# Lab notes on a nanobody against a bacterial response regulator

The target is a response regulator from bacteria, and the binder is a nanobody.

Target sequence: MPKNIMIIDDEEDIRTYLMAVLEDNGFQTCTPAPEENVMDALQREQPDLVLLDIMMPQRSGISIFRDLRNTAEIEHVPVALISGIEKATGFFDGEIMPLLEGTDLTPPDGFIEKPIRIGQLLAVVEKILETKGEKGEFSD

Starting nanobody sequence: QVQLQESGGGLVQAGGSLRLSCAVSGITVRNNNVYWYRQAPGKQRELVAIIFLGGSTLYADSAKGRFTISRDNTKNTVYLQMDNLKPEDTAVYYCNAFRGRRSYWGQGTQVTVSS

The predicted pose of the binder on its target:
């Protein structure tokens, strides 16, 4: 079965672009319905990987990541973050550090910089799926 | 077992350089994110740099332009090259990685920058 990749990004142009690229390269894609609870979409779709834009104006990508990692049925799902403001003053200290500090949450499995390049996107997606998807865990 | 071992710390004058190493066993640096933290006396531990699987890197504002994180997959080792060091960089430096949900830390290596 093709690997199923959920895209969580409020920008329609980005969602359409990612879906087209990934489907052209042998993946299935899905996205939460408008206004749908993201955790319900995750349980319904059971994706092999989540691409999560942390810079969404109407939904906090950081909060979604925390909820995912705190929900037992889906906390193992690999997550790659997408962001376009990592160079801005305060991005690391204001966004990434709070995500990773003060909790024992498993960190994100990858990071994709905007503007998204097809080669980088596919390399990150394929490496995460090779490392986590087939094995399920590290030990065989 | 997963083990991380830092080395390369020491005493250096301001403006100098050090290269820290984090030797990893039990997991591969090729397939895992590796983090560098530091902790100065009386302060909270703070994240300094990340290298993600796939090669992307992120740096704390205080490290940008001066520190470079890298890895050598054949030695299963991650490095933190620290240039133009300042007294404010004085801290114990730790590397950190995860296996599943469990985090693993090295013992730390002391970096001391004198004026």
């Amino acid at each position: 079965m093709p690997k199923n990749i959920m895209i969580i990004d409020d920008e329609e142009d980005i969602r359409t672009y990612l879906m087209a690229v990934l489907e052209d390269n042998g993946f299935q894609t899905c996205t939460p319905a408008p206004e749908e609870n993201v955790m319900d979409a995750l349980q319904r779709e059971q994706p092999d990987l989540v691409l999560l834009d942390i810079m969404m104006p109407q939904r906090s990508g950081i909060s979604i990541f925390r909820d995912l990692r705190n929900t037992a049925e889906i906390e193992h799902v690999p997550v790659a973050l997408i962001s376009g403001i990592e160079k801005a003053t305060g991005f690391f200290d204001g966004e990434i550090m709070p995500l990773l500090e003060g909790t024992d949450l498993t960190p994100p499995d990858g990071f994709i910089e905007k503007p998204i390049r097809i080669g980088q996107l596919l390399a990150v997606v394929e490496k995460i799926l090779e490392t986590k998807g087939e094995k399920g865990e590290f030990s065989d | 077992q997963v083990q991380l071992q830092e080395s390369g710390g020491g005493l250096v004058q301001a403006g100098g350089s050090l290269r820290l190493s984090c030797a990893v066993s039990g997991i591969t640096v090729r397939n895992n994110n590796v983090y560098w933290y530091r902790q100065a006396p009386g302060k909270q531990r703070e994240l300094v740099a990340i290298i993600f699987l796939g090669g992307s890197t992120l740096y704390a504002d205080s490290a940008k332009g001066r520190f470079t994180i890298s890895r050598d997959n054949t030695k299963n080792t991650v490095y933190l090259q620290m240039d133009n060091l300042k007294p404010e960089d004085t801290a114990v430096y730790y590397c950190n990685a995860f296996r599943g949900r469990r985090s693993y830390w090295g013992q730390g290596t002391q970096v001391t920058v004198s004026s």

Structures and binding outcomes here are all computed; none has been measured in an experiment.

## CDR loops around E75, P107 and F111

The first design makes three swaps in the starting nanobody: N32E in CDR1, and F98L and R101S in CDR3. Given these, the variant is expected to fall short of the starting design in binding the target. Binder R101 forms a salt bridge with the target's E75, and S101 has no steady contact. Losing that charge pair may contribute, but the three swaps are not separated. L98 still rests on the target's P107, and position 32 touches nothing steadily before or after. The starting design remains the best so far.

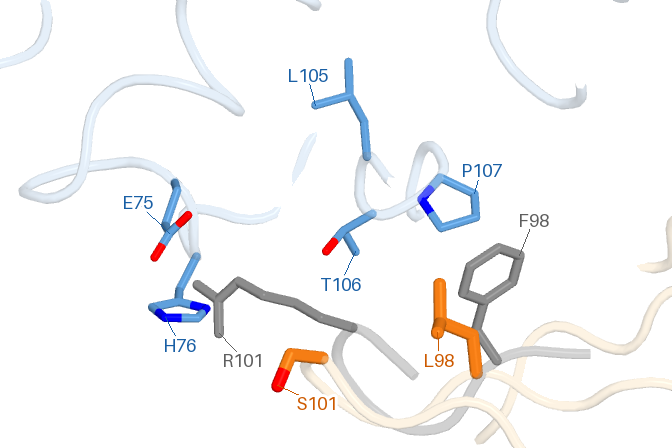
Close-up of F98L and R101S near target residues E75, L105 and P107, with the old side chain in gray, the new one in orange and the target in blue. In every panel, a dashed line is a polar contact in that particular model; the text goes by what most predictions agree on, which may be fewer bonds.

The next design combines F52W and S56T in CDR2 with F98Y in CDR3. For this binder, the trio is predicted to help binding, by a plain margin. F52 sits against the target's G110 and F111; W52 covers those and also F92, P108 and D109. S56 bonds to the backbone of F111, while T56 bonds to Q120 and keeps its packing on F111. Y98 adds T106 to the P107 contact. The broader aromatic surface of W52 is a likely contributor, though nothing here isolates it. All three swaps carry forward into the new best design so far.

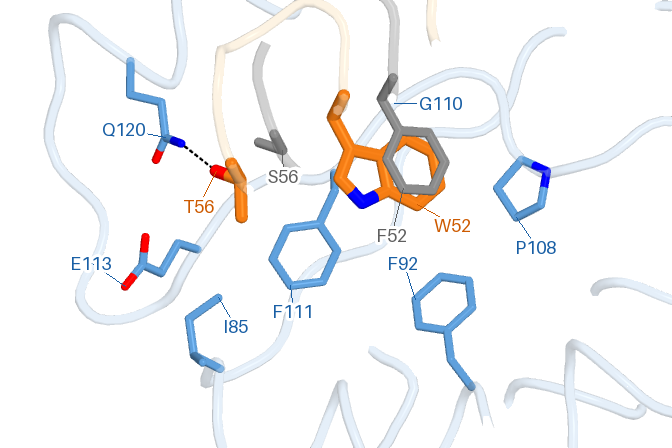
Close-up of F52W and S56T near target residues F92, P108, F111 and Q120.

## CDR2 beside Q120 and K127

T56D is a single swap on that new best. Predicted binding affinity following it turns out much lower. T56 both packs on the target's F111 and bonds to Q120; D56 keeps the bond but loses the packing. A charged side chain is probably a poor neighbor for the F111 ring. T56 stays.

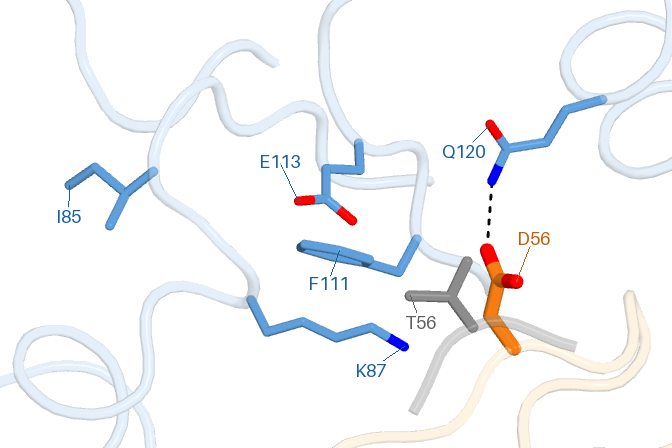
Close-up of T56D near target residues F111 and Q120.

L53F enlarges a CDR2 side chain that lies on the target's V124 and K127. Binding to the target after this swap is predicted to be strongly reduced. F53 keeps both neighbors and adds I128, but the binder's backbone hydrogen bond to K127 is gone. The bulkier ring may suit this spot less well, although the packing contacts alone would not suggest so large a drop. The best design so far keeps L53.

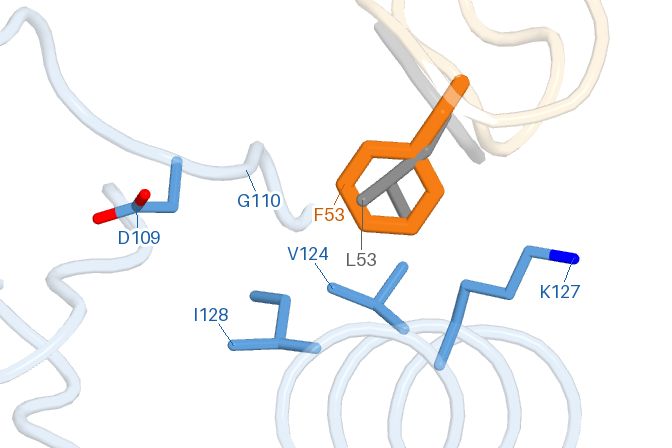
Close-up of L53F near target residues V124, K127 and I128.

L53E puts an acid at the same position. The variant is expected to fall far short of the running best in binding the target. A negative charge near K127 looks reasonable on paper, but L53 also packs on V124, an apolar partner that an acid suits poorly. That is an inference from chemistry only, because the model does not place E53 reliably enough to read its contacts. L53 is retained.

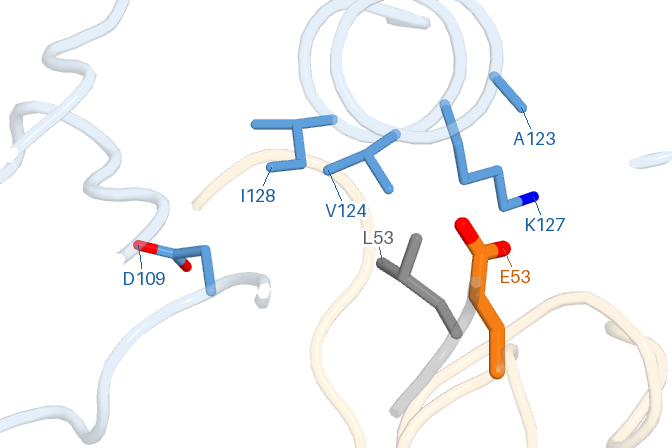
Close-up of L53E near target residues V124, K127 and I128.

## CDR1 near D140 and D109

This design joins N31V and N32G in CDR1 with G54N in CDR2. For this binder, the combination is predicted to hinder binding severely. In the best design so far, N32 hydrogen-bonds to the target's D140, N31 lightly touches K127, T131 and D140, and G54 grazes V124. V31 and G32 cannot offer polar side-chain bonds, which may matter beside D140. The new contacts are too uncertain to describe, and the three effects cannot be told apart. None of the swaps is kept.

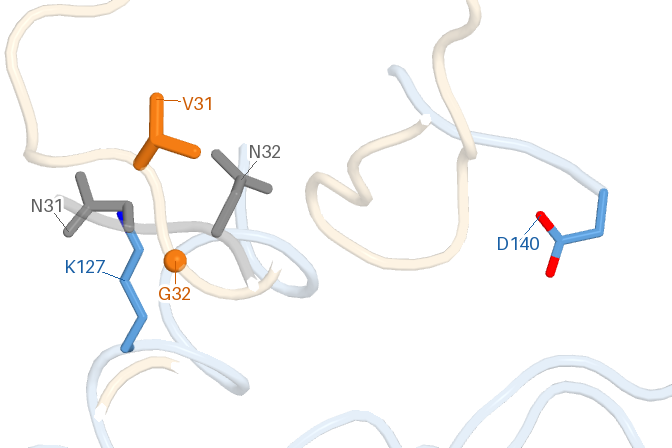
Close-up of N31V and N32G near target residues K127 and D140.

N33Y replaces a compact polar side chain in CDR1 with a large aromatic one. Predicted affinity following the swap turns out far lower. The N33 side chain hydrogen-bonds to the backbone of the target's D109. Tyrosine can also form hydrogen bonds, so its greater size is the likelier problem, but no dependable placement of Y33 is available to check this. N33 stays in the best design so far.

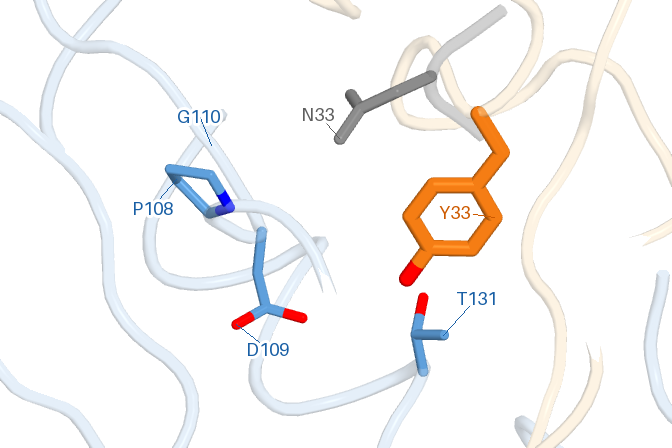
Close-up of N33Y, laid onto the earlier design's pose, near target residues P108, D109 and T131.

## CDR3 facing E75 and P107

Here Y59W in CDR2 is paired with Y98R and R101Y in CDR3. Binding to the target is predicted to be about unchanged. R98 still lies on the target's P107 but leaves T106, and Y101 loses both the salt bridge to E75 and the packing on T106. Elsewhere, binder residues Y35 and L47 pick up L100, which may offset those losses. Position 59 has only slight contact either way. With no predicted gain, the best design so far stands.

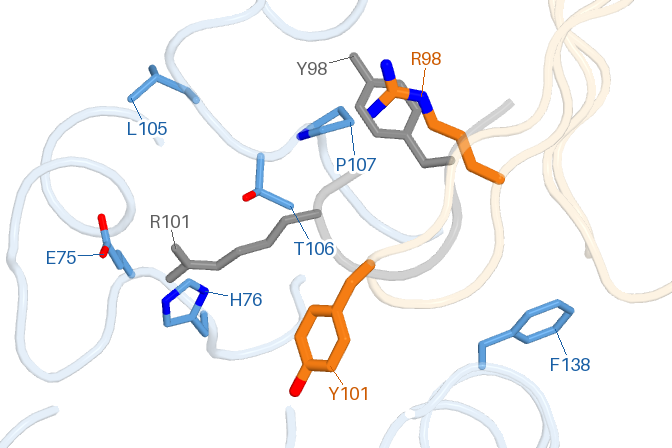
Close-up of Y98R and R101Y near target residues E75, T106 and P107.

## CDR1 at the D140 edge

I27V trims a CDR1 side chain that just brushes the target's D140. The variant is expected to roughly equal the running best in binding the target. V27 has no steady contact, and little was there to lose. Around it, T28 leaves D140 and W52 leaves F92, while Y35 and L47 reach L100, so the small shifts may balance. I27 is kept.

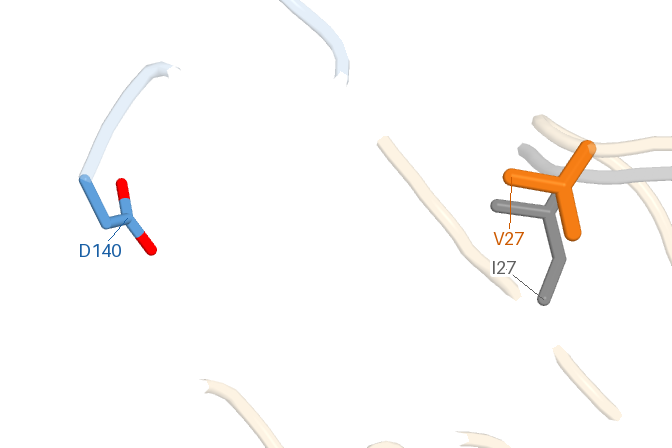
Close-up of I27V near target residue D140.

## CDR2 against F92

I50T acts on a CDR2 residue packed on the target's F92. For this binder, the swap is predicted to be strongly harmful to binding. T50 is smaller and more polar, and only a faint contact with F92 remains. Lost apolar packing is a reasonable explanation. The best design so far keeps I50.

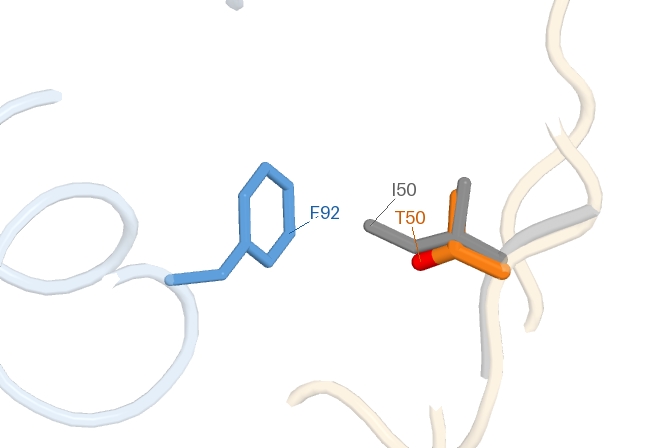
Close-up of I50T near target residue F92.

I50P tests proline at the same position. Predicted binding affinity again turns out much lower. P50 still packs on F92, so that contact cannot explain the drop. Other binder residues lose ground: T28 leaves D140, and W52 leaves P108 and D109. Proline's rigidity may disturb the loop, though the contacts do not prove it. I50 remains.

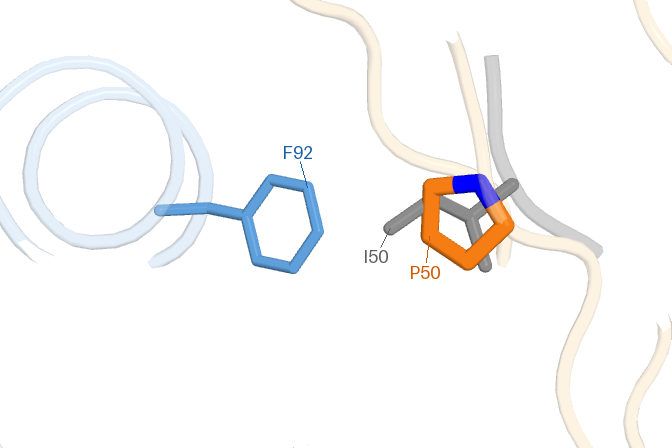
Close-up of I50P near target residue F92.

L58H changes a leucine that nestles among the target's I85, A88 and F92. Binding to the target is predicted to be reduced, by a plain margin. H58 holds F92 and gains F111 but leaves I85 and A88, where a more polar ring is probably less at home. A new salt bridge between binder K64 and target D93 does not make up the difference. L58 stays.

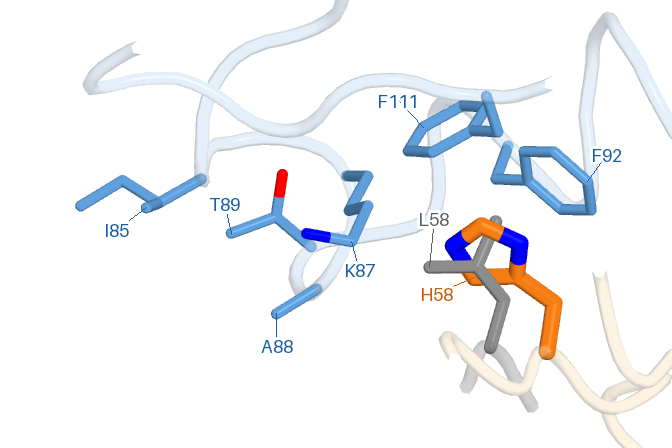
Close-up of L58H near target residues I85, A88, F92 and F111.

## Position 52 on the P108–F111 stretch

W52F is combined here with R99A and R101K in CDR3. The variant is expected to fall far short of the running best in binding the target. F52 keeps F92, G110 and F111 but loses P108 and D109. A99 gives up R99's packing on F138, and K101 sits on E137 instead of pairing with E75. The whole pose also shifts, so the blame cannot be divided. The best design so far is unchanged.

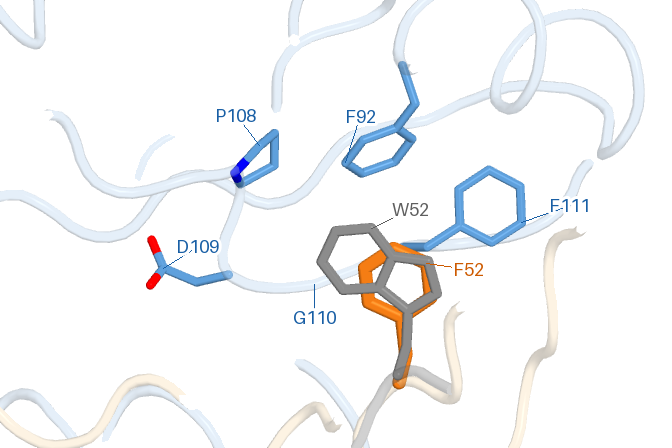
Close-up of W52F near target residues F92, P108, D109 and F111.

W52N tests position 52 alone. For this binder, the swap is predicted to hinder binding badly. Tryptophan spans five target residues, from F92 to F111, and a small polar asparagine cannot offer a comparable apolar surface. That is the likely reason, though N52's own contacts are not resolved with confidence. W52 is kept.

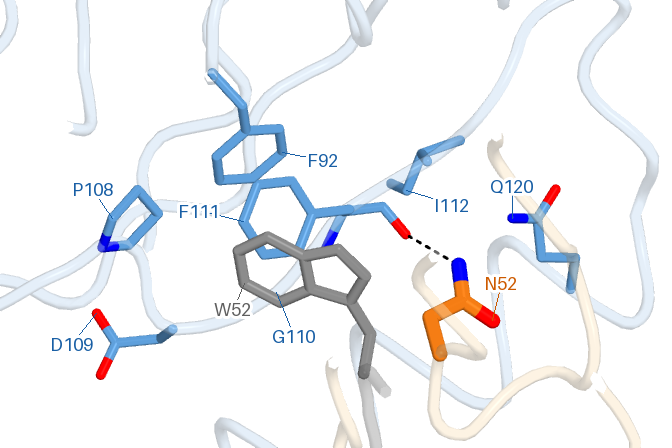
Close-up of W52N near target residues F92, P108, G110 and F111.

## Position 54 beside V124

G54A adds a single methyl group in CDR2. Predicted binding affinity following the swap turns out higher, by a plain margin. G54 merely skims the target's V124, whereas A54 packs on both V124 and K127. A small apolar side chain plausibly suits this spot. The pose shifts too: L53 regains D109 and L58 regains F111, while W52 leaves F92 and T56 leaves F111. A54 carries forward in the new best design so far.

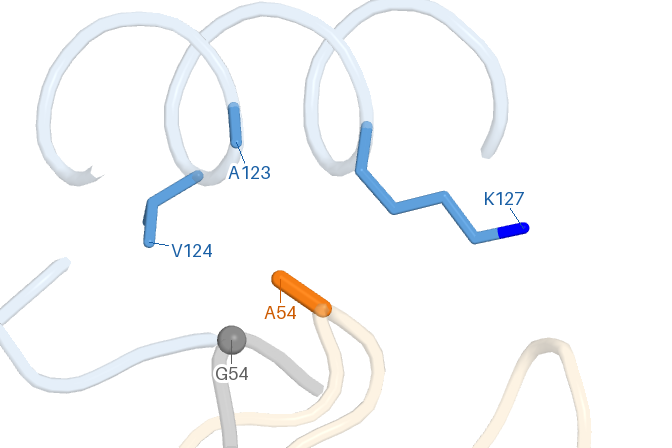
Close-up of G54A near target residues V124 and K127.

## CDR3 over P107

Y98E puts an acid where tyrosine packs on the target's P107. Binding to the target is predicted to be strongly reduced. E98 hardly meets P107, and a charged, non-aromatic side chain is probably a weak partner for it. A new salt bridge from binder R101 to D104 does not compensate. Y98 stays.

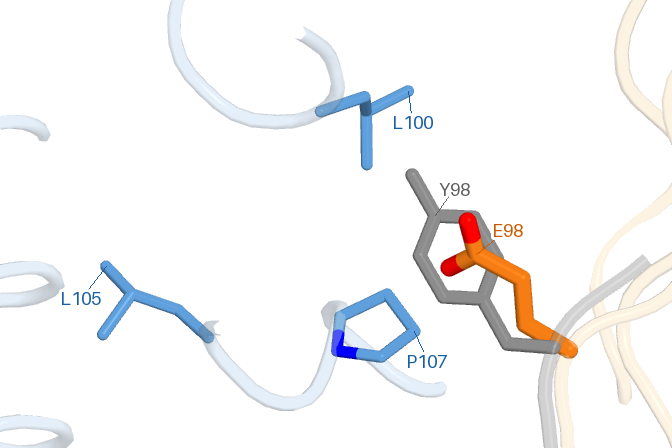
Close-up of Y98E near target residues L100, L105 and P107.

This design unites Y59I in CDR2 with R99I and G100T in CDR3. The variant is expected to fall far short of the running best in binding the target. All three original residues have only slight contacts, with F92, D140, and T106 and P107 respectively, and the replacements have none that are steady. L53 also leaves D109, and R101 leaves L105. These changes seem too modest to explain the size of the drop. None is adopted.

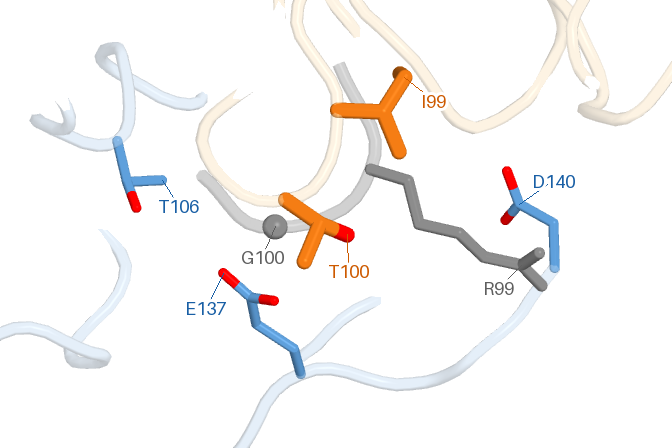
Close-up of R99I and G100T near target residues T106, E137 and D140.

## What this target wants from a binder

The overall best is the design carrying F52W, S56T, F98Y and G54A, predicted to bind far better than the start.

Best design sequence: QVQLQESGGGLVQAGGSLRLSCAVSGITVRNNNVYWYRQAPGKQRELVAIIWLAGTTLYADSAKGRFTISRDNTKNTVYLQMDNLKPEDTAVYYCNAYRGRRSYWGQGTQVTVSS

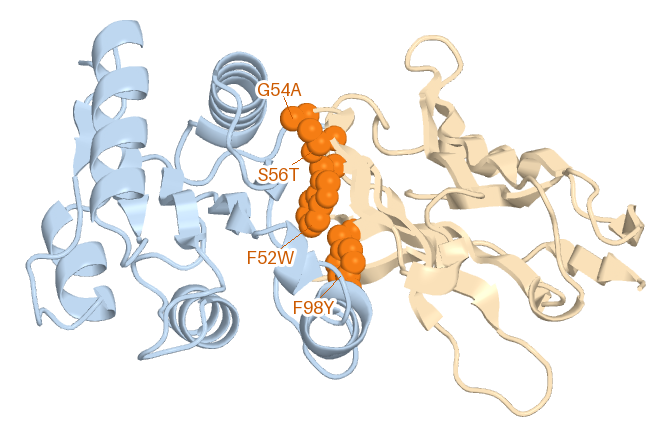
The whole final complex, with the target in pale blue, the binder in pale orange and the side chains that differ from the start as orange spheres.

The predictions favor a largely apolar CDR2. Position 52 wants a broad aromatic over P108 to F111: asparagine alone is heavily penalized, while tryptophan's edge over phenylalanine rests on combined swaps. Positions 50 and 58 favor isoleucine and leucine near F92; threonine, proline and histidine all do worse there. Position 53 favors leucine beside K127, not phenylalanine or glutamate. Position 54 gains from alanine's small methyl group, and position 56 should avoid aspartate near F111.

In CDR1, N33 should stay compact and polar to reach the backbone around P108 and D109, while position 27 tolerates isoleucine or valine. N31 and N32 were changed only alongside other swaps, so their value is unsettled.

In CDR3, tyrosine suits position 98 over P107, and glutamate should be avoided; arginine is tolerated in one combination. R101 pairs with E75, but its importance remains open, since its replacements were never tested alone and one combination without it held level.